Interviewer: The target is an HPF/RaiA family ribosome-associated protein from Colwelliaceae, and the binder is a minibinder of 77 residues.
Target sequence: MKIKVQNDLIDIDQSITEYIQRMLRLGLSKYSTNISSINFLVSRVKEQRDKDDKHCVLTITLVNRENIVAEETQPDLNFAIDRVIQKATRKITRKLLS
Starting binder sequence: SEEEEELEQAIEFFAFPIGQLKRDLRQNELQMKRWRAAGGKDKKEKAQLLEEKADIESTLAEAEEKYAELKAKRKQQ

Computed backbone of the complex, before any changes:
């Protein structure tokens, strides 16, 4: 299970990338035999109303080569990560049910 | 036997997504409460919360049906 994080936040702190990798590994570990690769992109949403929203895009490639894509936008990064993982695991579950 | 072990592994596997889906539904309910407390004016946010609720509920129903099917199969063995 290969994990790649693309951090487009202006902050250059490497610890955010390592934190995201840990959260992805923890949240997706139950599905690890079904997952080939994980790609996570986080970026700042362009402010028009003094909002500091973060946009997360989680792309999961399954071993059957199908892609799962989940997105979430939130002012709190930790909440955005948790939400996008929830959406992705729900999509994985539906594929395993069929 | 191997068949009994595979069935038991499948039952155990689907128990995890069911628990996760129930947690997701509770979080959706809390967000709906927060939306109401904020004045209930953001119609786009409300629509997104309702759509997500429907997706969670339908996924949970399918997972519970599969889980019950597997448990019924175990009883017949």
């Amino acid at each position: 299970m290969k994990i790649k994080v693309q951090n487009d936040l202006i902050d250059i702190d490497q610890s955010i990338t390592e934190y995201i990798q840990r959260m992805l590994r923890l949240g997706l570990s139950k599905y690890s035999t079904n997952i080939s690769s994980i790609n996570f992109l986080v970026s700042r949403v362009k402010e028009q109303r003094d909002k500091d929203d973060k946009h997360c895009v989680l792309t999961i490639t399954l071993v059957n080569r199908e892609n799962i894509v989940a997105e979430e936008t939130q002012p709190d990064l930790n909440f955005a990560i948790d939400r996008v993982i929830q959406k992705a695991t729900r999509k994985i579950t539906r594929k395993l049910l069929s | 036997s191997e068949e009994e072990e595979e069935l038991e592994q499948a039952i155990e596997f689907f128990a995890f997504p069911i628990g996760q889906l129930k947690r997701d539904l509770r979080q959706n309910e809390l967000q709906m409460k927060r939306w109401r407390a904020a004045g209930g004016k953001d119609k786009k946010e409300k629509a997104q919360l309702l759509e997500e609720k429907a997706d969670i509920e339908s996924t949970l129903a399918e997972a519970e049906e599969k889980y019950a099917e597997l448990k019924a199969k175990r009883k017949q063995q």
What do the verdicts in this conversation rest on?

Designer: On computation alone: the structures are modelled, and every statement about binding comes from computed scoring of the interface, not from an experiment.

Interviewer: The first variant is F16Y + P17W + Q27R, all on the binder's first helix. What do the old residues touch?

Designer: Phe16 lies against the target's Lys30 and Tyr31, Pro17 sits against its Thr93, and Gln27 hydrogen-bonds to its Gln86. The variant scores far below the starting design, which stays the running best. The model finds no arrangement it can trust, so there are no new contacts to read. One plausible strain is size, since tryptophan is much bulkier than the proline it replaces, but the three mutations can't be separated.

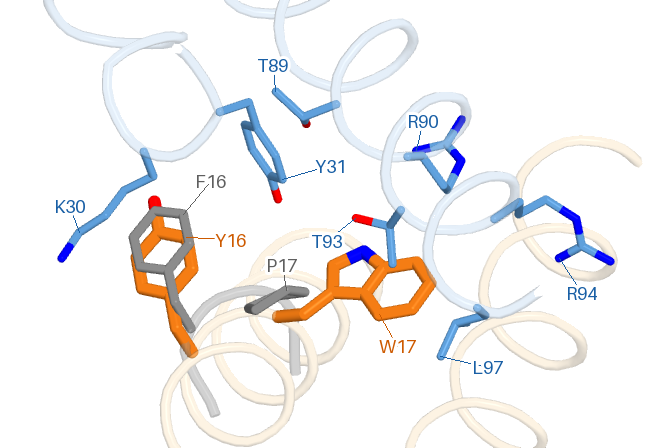
Close-up of F16Y + P17W near the target's Lys30, Tyr31 and Thr93, with the old side chains gray, the new ones orange and the target's residues blue. Here and below, any dashes link polar atoms that lie close in one sampled model; only those that persist from model to model count as bonds in the text.

Interviewer: Next comes D24L + D55Q + E62L, which takes away three acids. What are they doing?

Designer: All three face target arginines. Asp24, on the first helix, forms a salt bridge with Arg90 and rests on Gln86. On the second helix, Asp55 bridges Arg90 and Arg94, and Glu62 bridges Arg94. Predicted affinity falls sharply, and the running best is unchanged. The binder moves to a different pose, where Leu24 has no lasting contact, Gln55 grazes the target's Arg25, Leu26 and Ser29, and Leu62 lies against its Glu18 and Arg22. Losing three negative charges opposite arginines probably weakens the original arrangement, though the variant can't say which loss matters most.

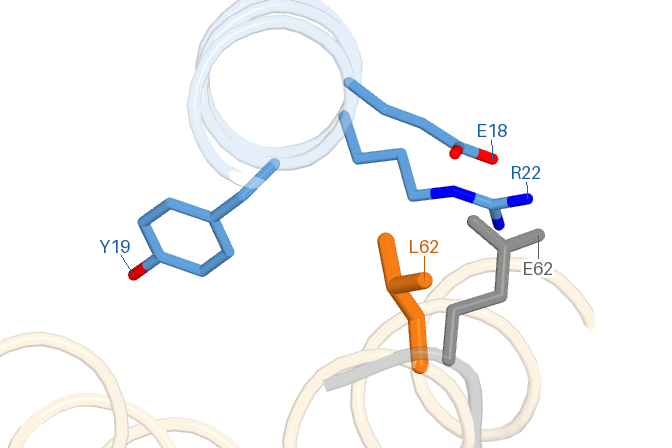
Close-up of E62L in the new pose, with the target's Glu18, Tyr19 and Arg22.

Interviewer: E62L returns, now paired with F14L. What is at stake?

Designer: Phe14, on the first helix, sits against the target's Leu97, and Glu62 again offers its salt bridge to Arg94. This variant comes out ahead in the prediction and becomes the running best, so both leucines are carried forward. Their contacts are light: Leu14 brushes Leu97, and Leu62 brushes Arg94 and Leu97. A greasy side chain at 62 may suit the neighboring Leu97, but contacts this thin don't really explain the gain, and the two mutations arrive together.

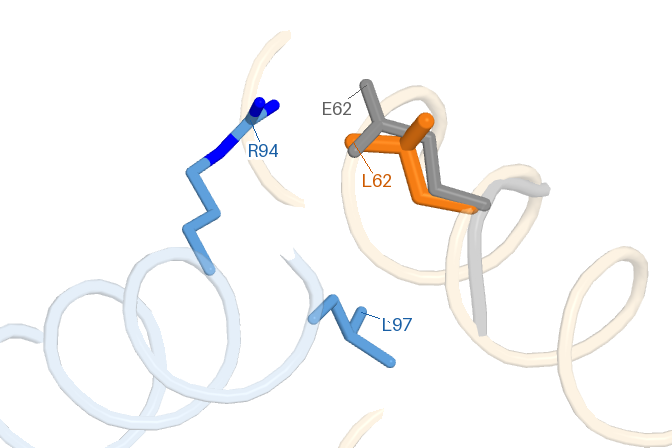
Close-up of E62L beside the target's Arg94 and Leu97.

Interviewer: Now F13I + K66R, one mutation on each helix. What do the originals contribute?

Designer: Phe13 lies against the target's Tyr31 and Leu96, while Lys66, far along the second helix, rests on Leu97. The result is a predicted loss, and neither mutation is kept. Arg66 keeps the contact with Leu97 and adds a hydrogen bond from its side chain to that residue's backbone. Ile13, however, holds no steady contact. The likelier culprit is therefore position 13, where isoleucine lacks the flat aromatic ring of phenylalanine.

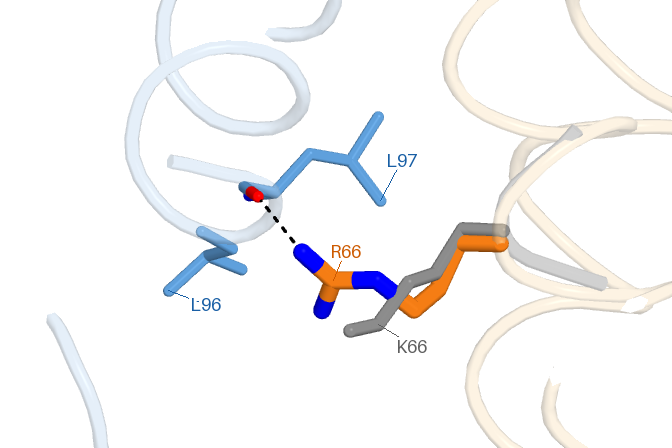
Close-up of K66R with the target's Leu96 and Leu97.

Interviewer: The second helix takes three mutations at once: I56E + S58Y + T59A. What do those residues do?

Designer: Ile56 sits against the target's Arg90. Ser58 and Thr59 both hydrogen-bond to Arg94, and Thr59 also rests on Thr93 and Arg94. The variant falls far behind in the prediction, so the running best stands. No reliable pose emerges, and the new contacts are unknown. Alanine has no side-chain group that could replace threonine's hydrogen bond, which may be part of the trouble, but the other two mutations could be as much to blame.

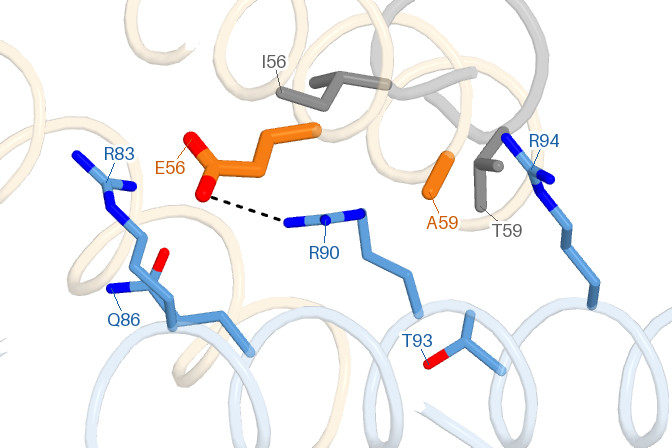
Close-up of I56E + T59A with the target's Arg83, Gln86, Arg90, Thr93 and Arg94.

Interviewer: Back to the first helix for F13Y + F16L + D24E. What is being exchanged?

Designer: Phe13 touches the target's Tyr31 and Leu96, Phe16 touches Lys30 and Tyr31, and Asp24 pairs with Arg90 while resting on Gln86. The prediction is level with the running best, and none of the three is adopted. Glu24 reproduces both of Asp24's contacts, as expected when one acid replaces another. Tyr13 only grazes Lys30, Tyr31 and Asn34, and Leu16 has no steady contact. Why those weaker contacts carry no predicted cost isn't clear from the structure.

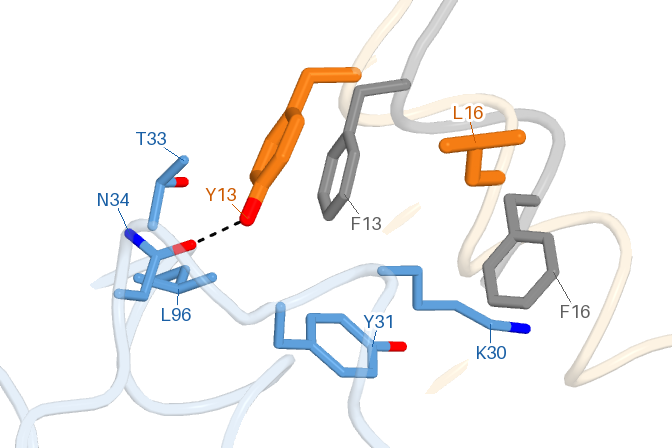
Close-up of F13Y + F16L with the target's Lys30, Tyr31, Thr33, Asn34 and Leu96.

Interviewer: The next variant is D24Q + D55E + E65R. What do the old side chains hold?

Designer: Asp24 has its salt bridge to the target's Arg90 and its contact with Gln86. Asp55 bridges Arg90 and Arg94, and its backbone also hydrogen-bonds to Arg94. Glu65 touches nothing steadily. The variant scores above the running best and replaces it, carrying all three mutations forward. Gln24 still rests on Gln86 and now hydrogen-bonds to Arg90. Glu55 keeps Arg90 but gives up Arg94, and Arg65 remains without contact. On paper that is less charge pairing, so the contacts don't account for the predicted gain.

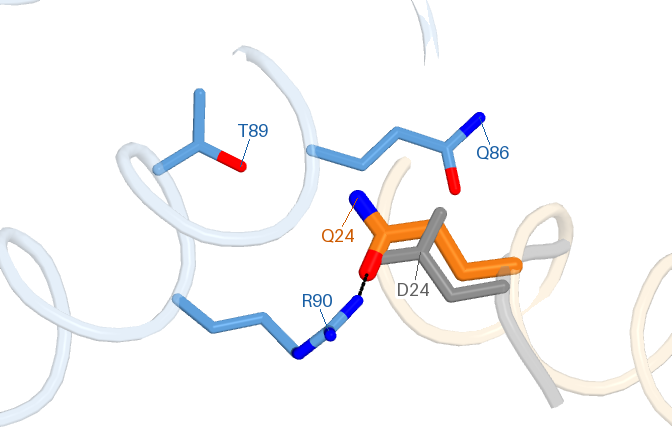
Close-up of D24Q with the target's Gln86, Thr89 and Arg90.

Interviewer: What about F16D + E55Q + T59Q?

Designer: Phe16 sits against the target's Lys30 and Tyr31. Glu55 forms its salt bridge with Arg90, and Thr59 leans on Thr93 and Arg94 while hydrogen-bonding to Arg94. The outcome is a large predicted loss, with nothing carried forward. The modelled pose can't be trusted, so no replacement contacts can be described. Glutamine at 55 is neutral and can't form a salt bridge with Arg90, a reasonable suspect among three.

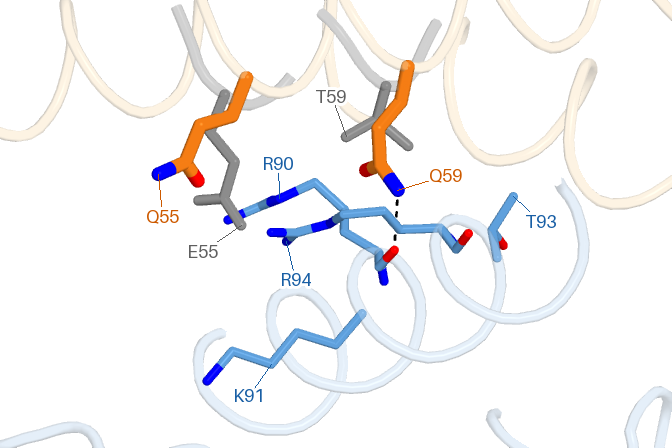
Close-up of E55Q + T59Q with the target's Arg90, Lys91, Thr93 and Arg94.

Interviewer: Then Q24F + A63S. What do those positions do beforehand?

Designer: Gln24 rests on the target's Gln86 and hydrogen-bonds to Arg90, while Ala63, on the second helix, just reaches Leu97. Predicted affinity drops by a wide margin, and the running best holds. The binder shifts to another pose in which Phe24 lies against the target's Leu26 and Gly27, and Ser63 has no steady contact. Phenylalanine's side chain can't make glutamine's hydrogen bond, which probably makes the original pose harder to hold.

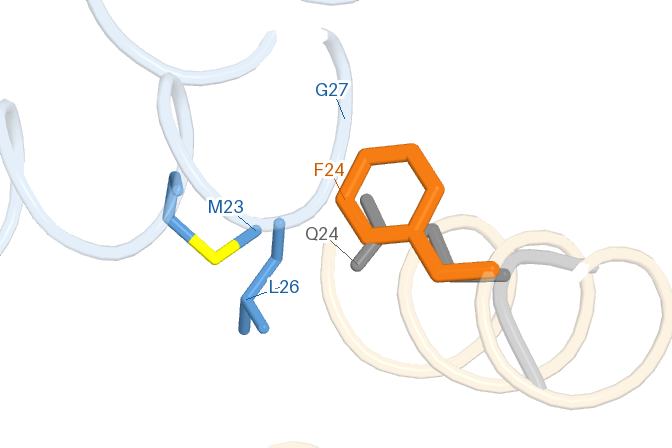
Close-up of Q24F in the new pose, with the target's Met23, Leu26 and Gly27.

Interviewer: F13Y comes back, this time with L21K. What does Leu21 do?

Designer: It lies against the target's Arg90 from the first helix, while Phe13 covers Tyr31 and Leu96. The variant lands far below the running best, which doesn't change. No dependable pose comes out. Lysine would put a positive charge beside a positive arginine, so repulsion is a fair inference. F13Y also features in the variant that came out level, which makes L21K the stronger suspect without proving it.

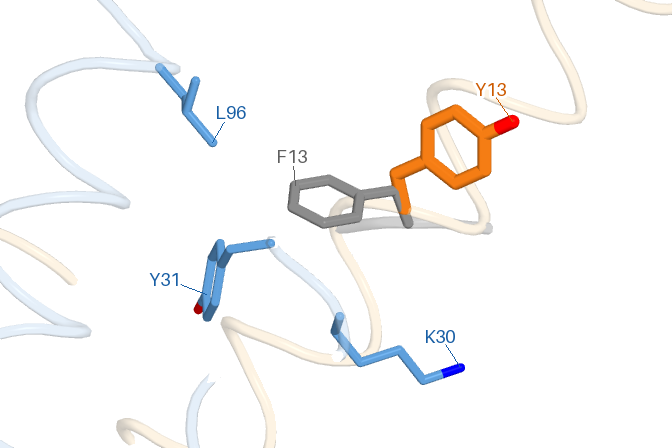
Close-up of F13Y with the target's Lys30, Tyr31 and Leu96.

Interviewer: Now F13L + Q24E. What are the starting contacts?

Designer: Phe13 still rests on the target's Tyr31 and Leu96, and Gln24 on Gln86, with its hydrogen bond to Arg90. The variant comes out behind in the prediction and is set aside. Glu24 keeps Gln86 and forms a salt bridge with Arg90, but Leu13 finds no steady partner. As with isoleucine, the missing aromatic ring at 13 is the likelier reason.

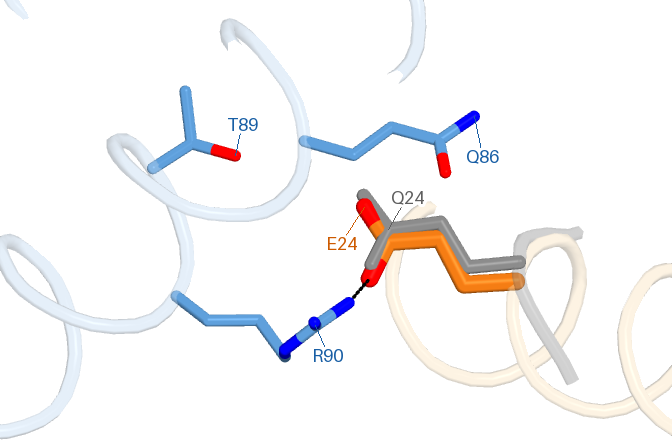
Close-up of Q24E with the target's Gln86, Thr89 and Arg90.

Interviewer: Three positions turn aliphatic or stay so in F16I + Q24L + I56L. What do they touch?

Designer: Phe16 touches the target's Lys30 and Tyr31, Gln24 holds Gln86 and Arg90, and Ile56 sits against Arg90. The prediction is much worse, and the running best remains. The model offers no confident placement to inspect. Leucine at 24 can't hydrogen-bond through its side chain, so Arg90 probably loses a polar partner, though the other two mutations may contribute.

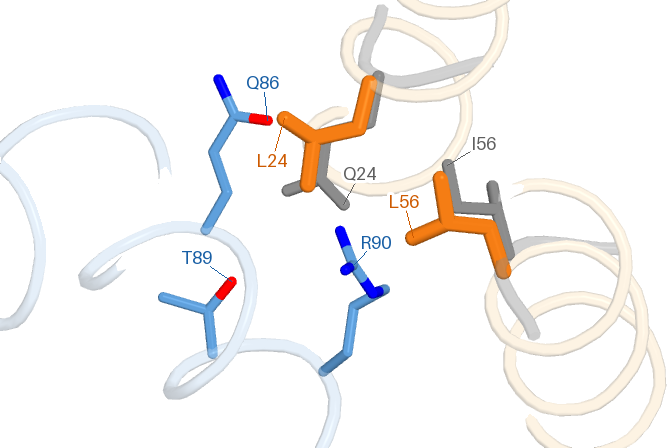
Close-up of Q24L + I56L with the target's Gln86, Thr89 and Arg90.

Interviewer: And Q20K + E52D + E55Q?

Designer: Gln20 has no steady contact. Glu52, near the start of the second helix's contact surface, bridges the target's Arg83 and Arg90, and Glu55 bridges Arg90. It is another steep predicted loss, and no mutation is retained. Without a trustworthy pose, the cause is open. Gln55 again removes a negative charge facing Arg90, while Asp52 keeps its charge on a shorter side chain.

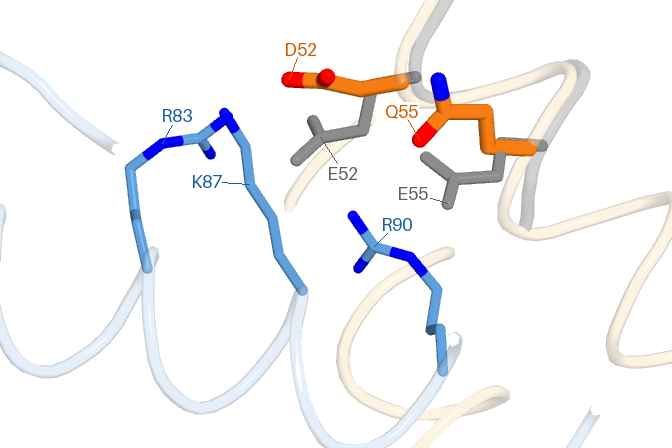
Close-up of E52D + E55Q with the target's Arg83, Lys87 and Arg90.

Interviewer: Next is Q24E + E55Q + A63L. What is in place before?

Designer: Gln24 holds the target's Gln86 and Arg90, Glu55 pairs with Arg90, and Ala63 lightly meets Leu97. The variant scores far below the running best, which stays. Once more the pose is unreliable. Glu24 appears elsewhere without so steep a fall, so suspicion leans toward the lost charge at 55, but Leu63 is untested on its own.

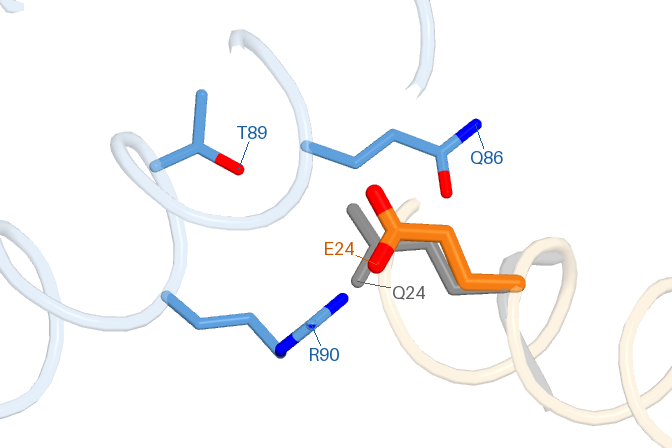
Close-up of Q24E with the target's Gln86, Thr89 and Arg90.

Interviewer: P17V + E55D returns position 55 to its original residue. What do the current ones touch?

Designer: Pro17 has light contact with the target's Tyr31 and Thr93, and Glu55 has its contact and salt bridge with Arg90. The result is a predicted gain, so both mutations join the running best. Val17 repeats the same light contacts. Asp55 bridges both Arg90 and Arg94, and its backbone hydrogen-bonds to Arg94 again. Elsewhere, Leu14 settles more firmly on Leu97 and Thr59 gains Arg90, while Phe16 loses Tyr31 and Glu52 loses its bridge to Arg90. Engaging two arginines at 55 may help, but P17V can't be excluded.

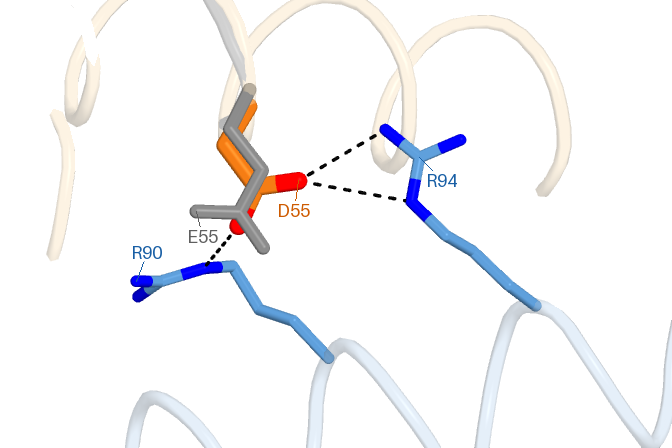
Close-up of E55D with the target's Arg90 and Arg94.

Interviewer: What happens with Q24K + Q31Y + D55Y?

Designer: Gln24 holds the target's Gln86 and Arg90, Gln31 rests on Phe79 at the far end of the first helix's contacts, and Asp55 pairs with Arg90 and Arg94. Predicted affinity falls heavily, and the running best is kept. No confident pose is available. Lys24 adds positive charge near Arg90 while Tyr55 removes a negative one, so poorer charge matching is the natural inference.

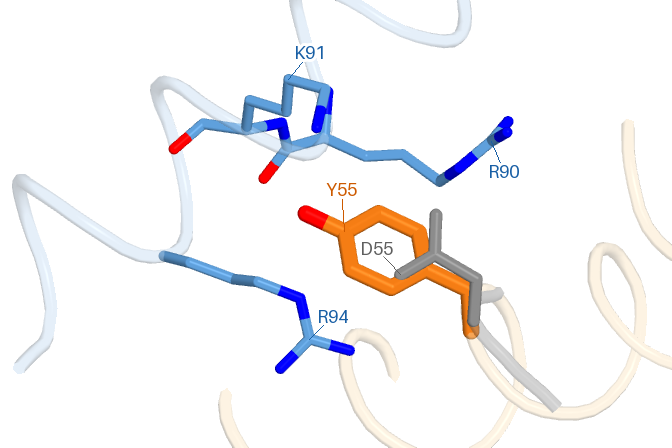
Close-up of D55Y with the target's Arg90, Lys91 and Arg94.

Interviewer: Which design stands at the end?

Designer: The one carrying F14L + P17V + D24Q + E62L + E65R, with Asp55 as at the start. It scores far above the starting design in the prediction.
Final binder sequence: SEEEEELEQAIEFLAFVIGQLKRQLRQNELQMKRWRAAGGKDKKEKAQLLEEKADIESTLALAERKYAELKAKRKQQ

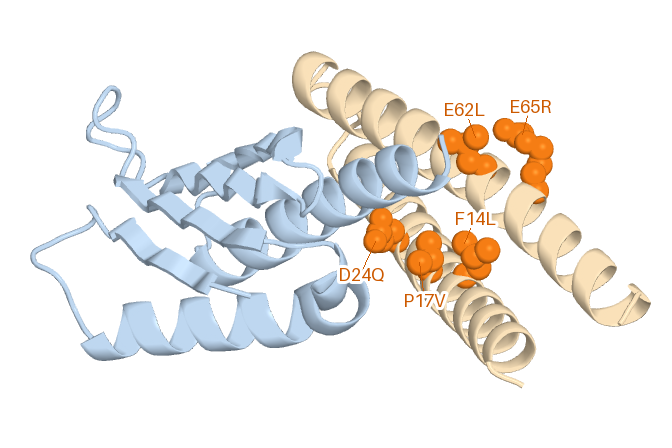
The whole final complex, with the target pale blue, the binder pale orange and the side chains that differ from the start shown as orange spheres.

Interviewer: So what does this target want from a binder?

Designer: The predictions favor two helices that answer a row of arginines, Arg83, Arg90 and Arg94, with greasy contacts at the edges. Position 55 wants an acid: aspartate and glutamate both appear in favored designs, while every variant with glutamine or tyrosine there does far worse, always alongside other mutations. Position 24 wants a polar side chain that can pair with Arg90. Glutamine, aspartate and glutamate all keep that contact, whereas leucine, phenylalanine and lysine appear only in steep losses.

Phenylalanine looks best at 13, since isoleucine and leucine lose its contacts, and tyrosine gives mixed results. At 14 and 62, leucine near Leu97 is favored, though the two were only gained together. Keeping Leu21, Ile56 and Thr59 is the cautious choice, as is keeping Glu52, because their replacements appear only in large predicted losses. Position 16 is less settled: leucine comes out level, but tyrosine, aspartate and isoleucine sit in failed combinations. Above all, the predictions advise against adding positive charge beside the arginines or stripping away the acid at 55.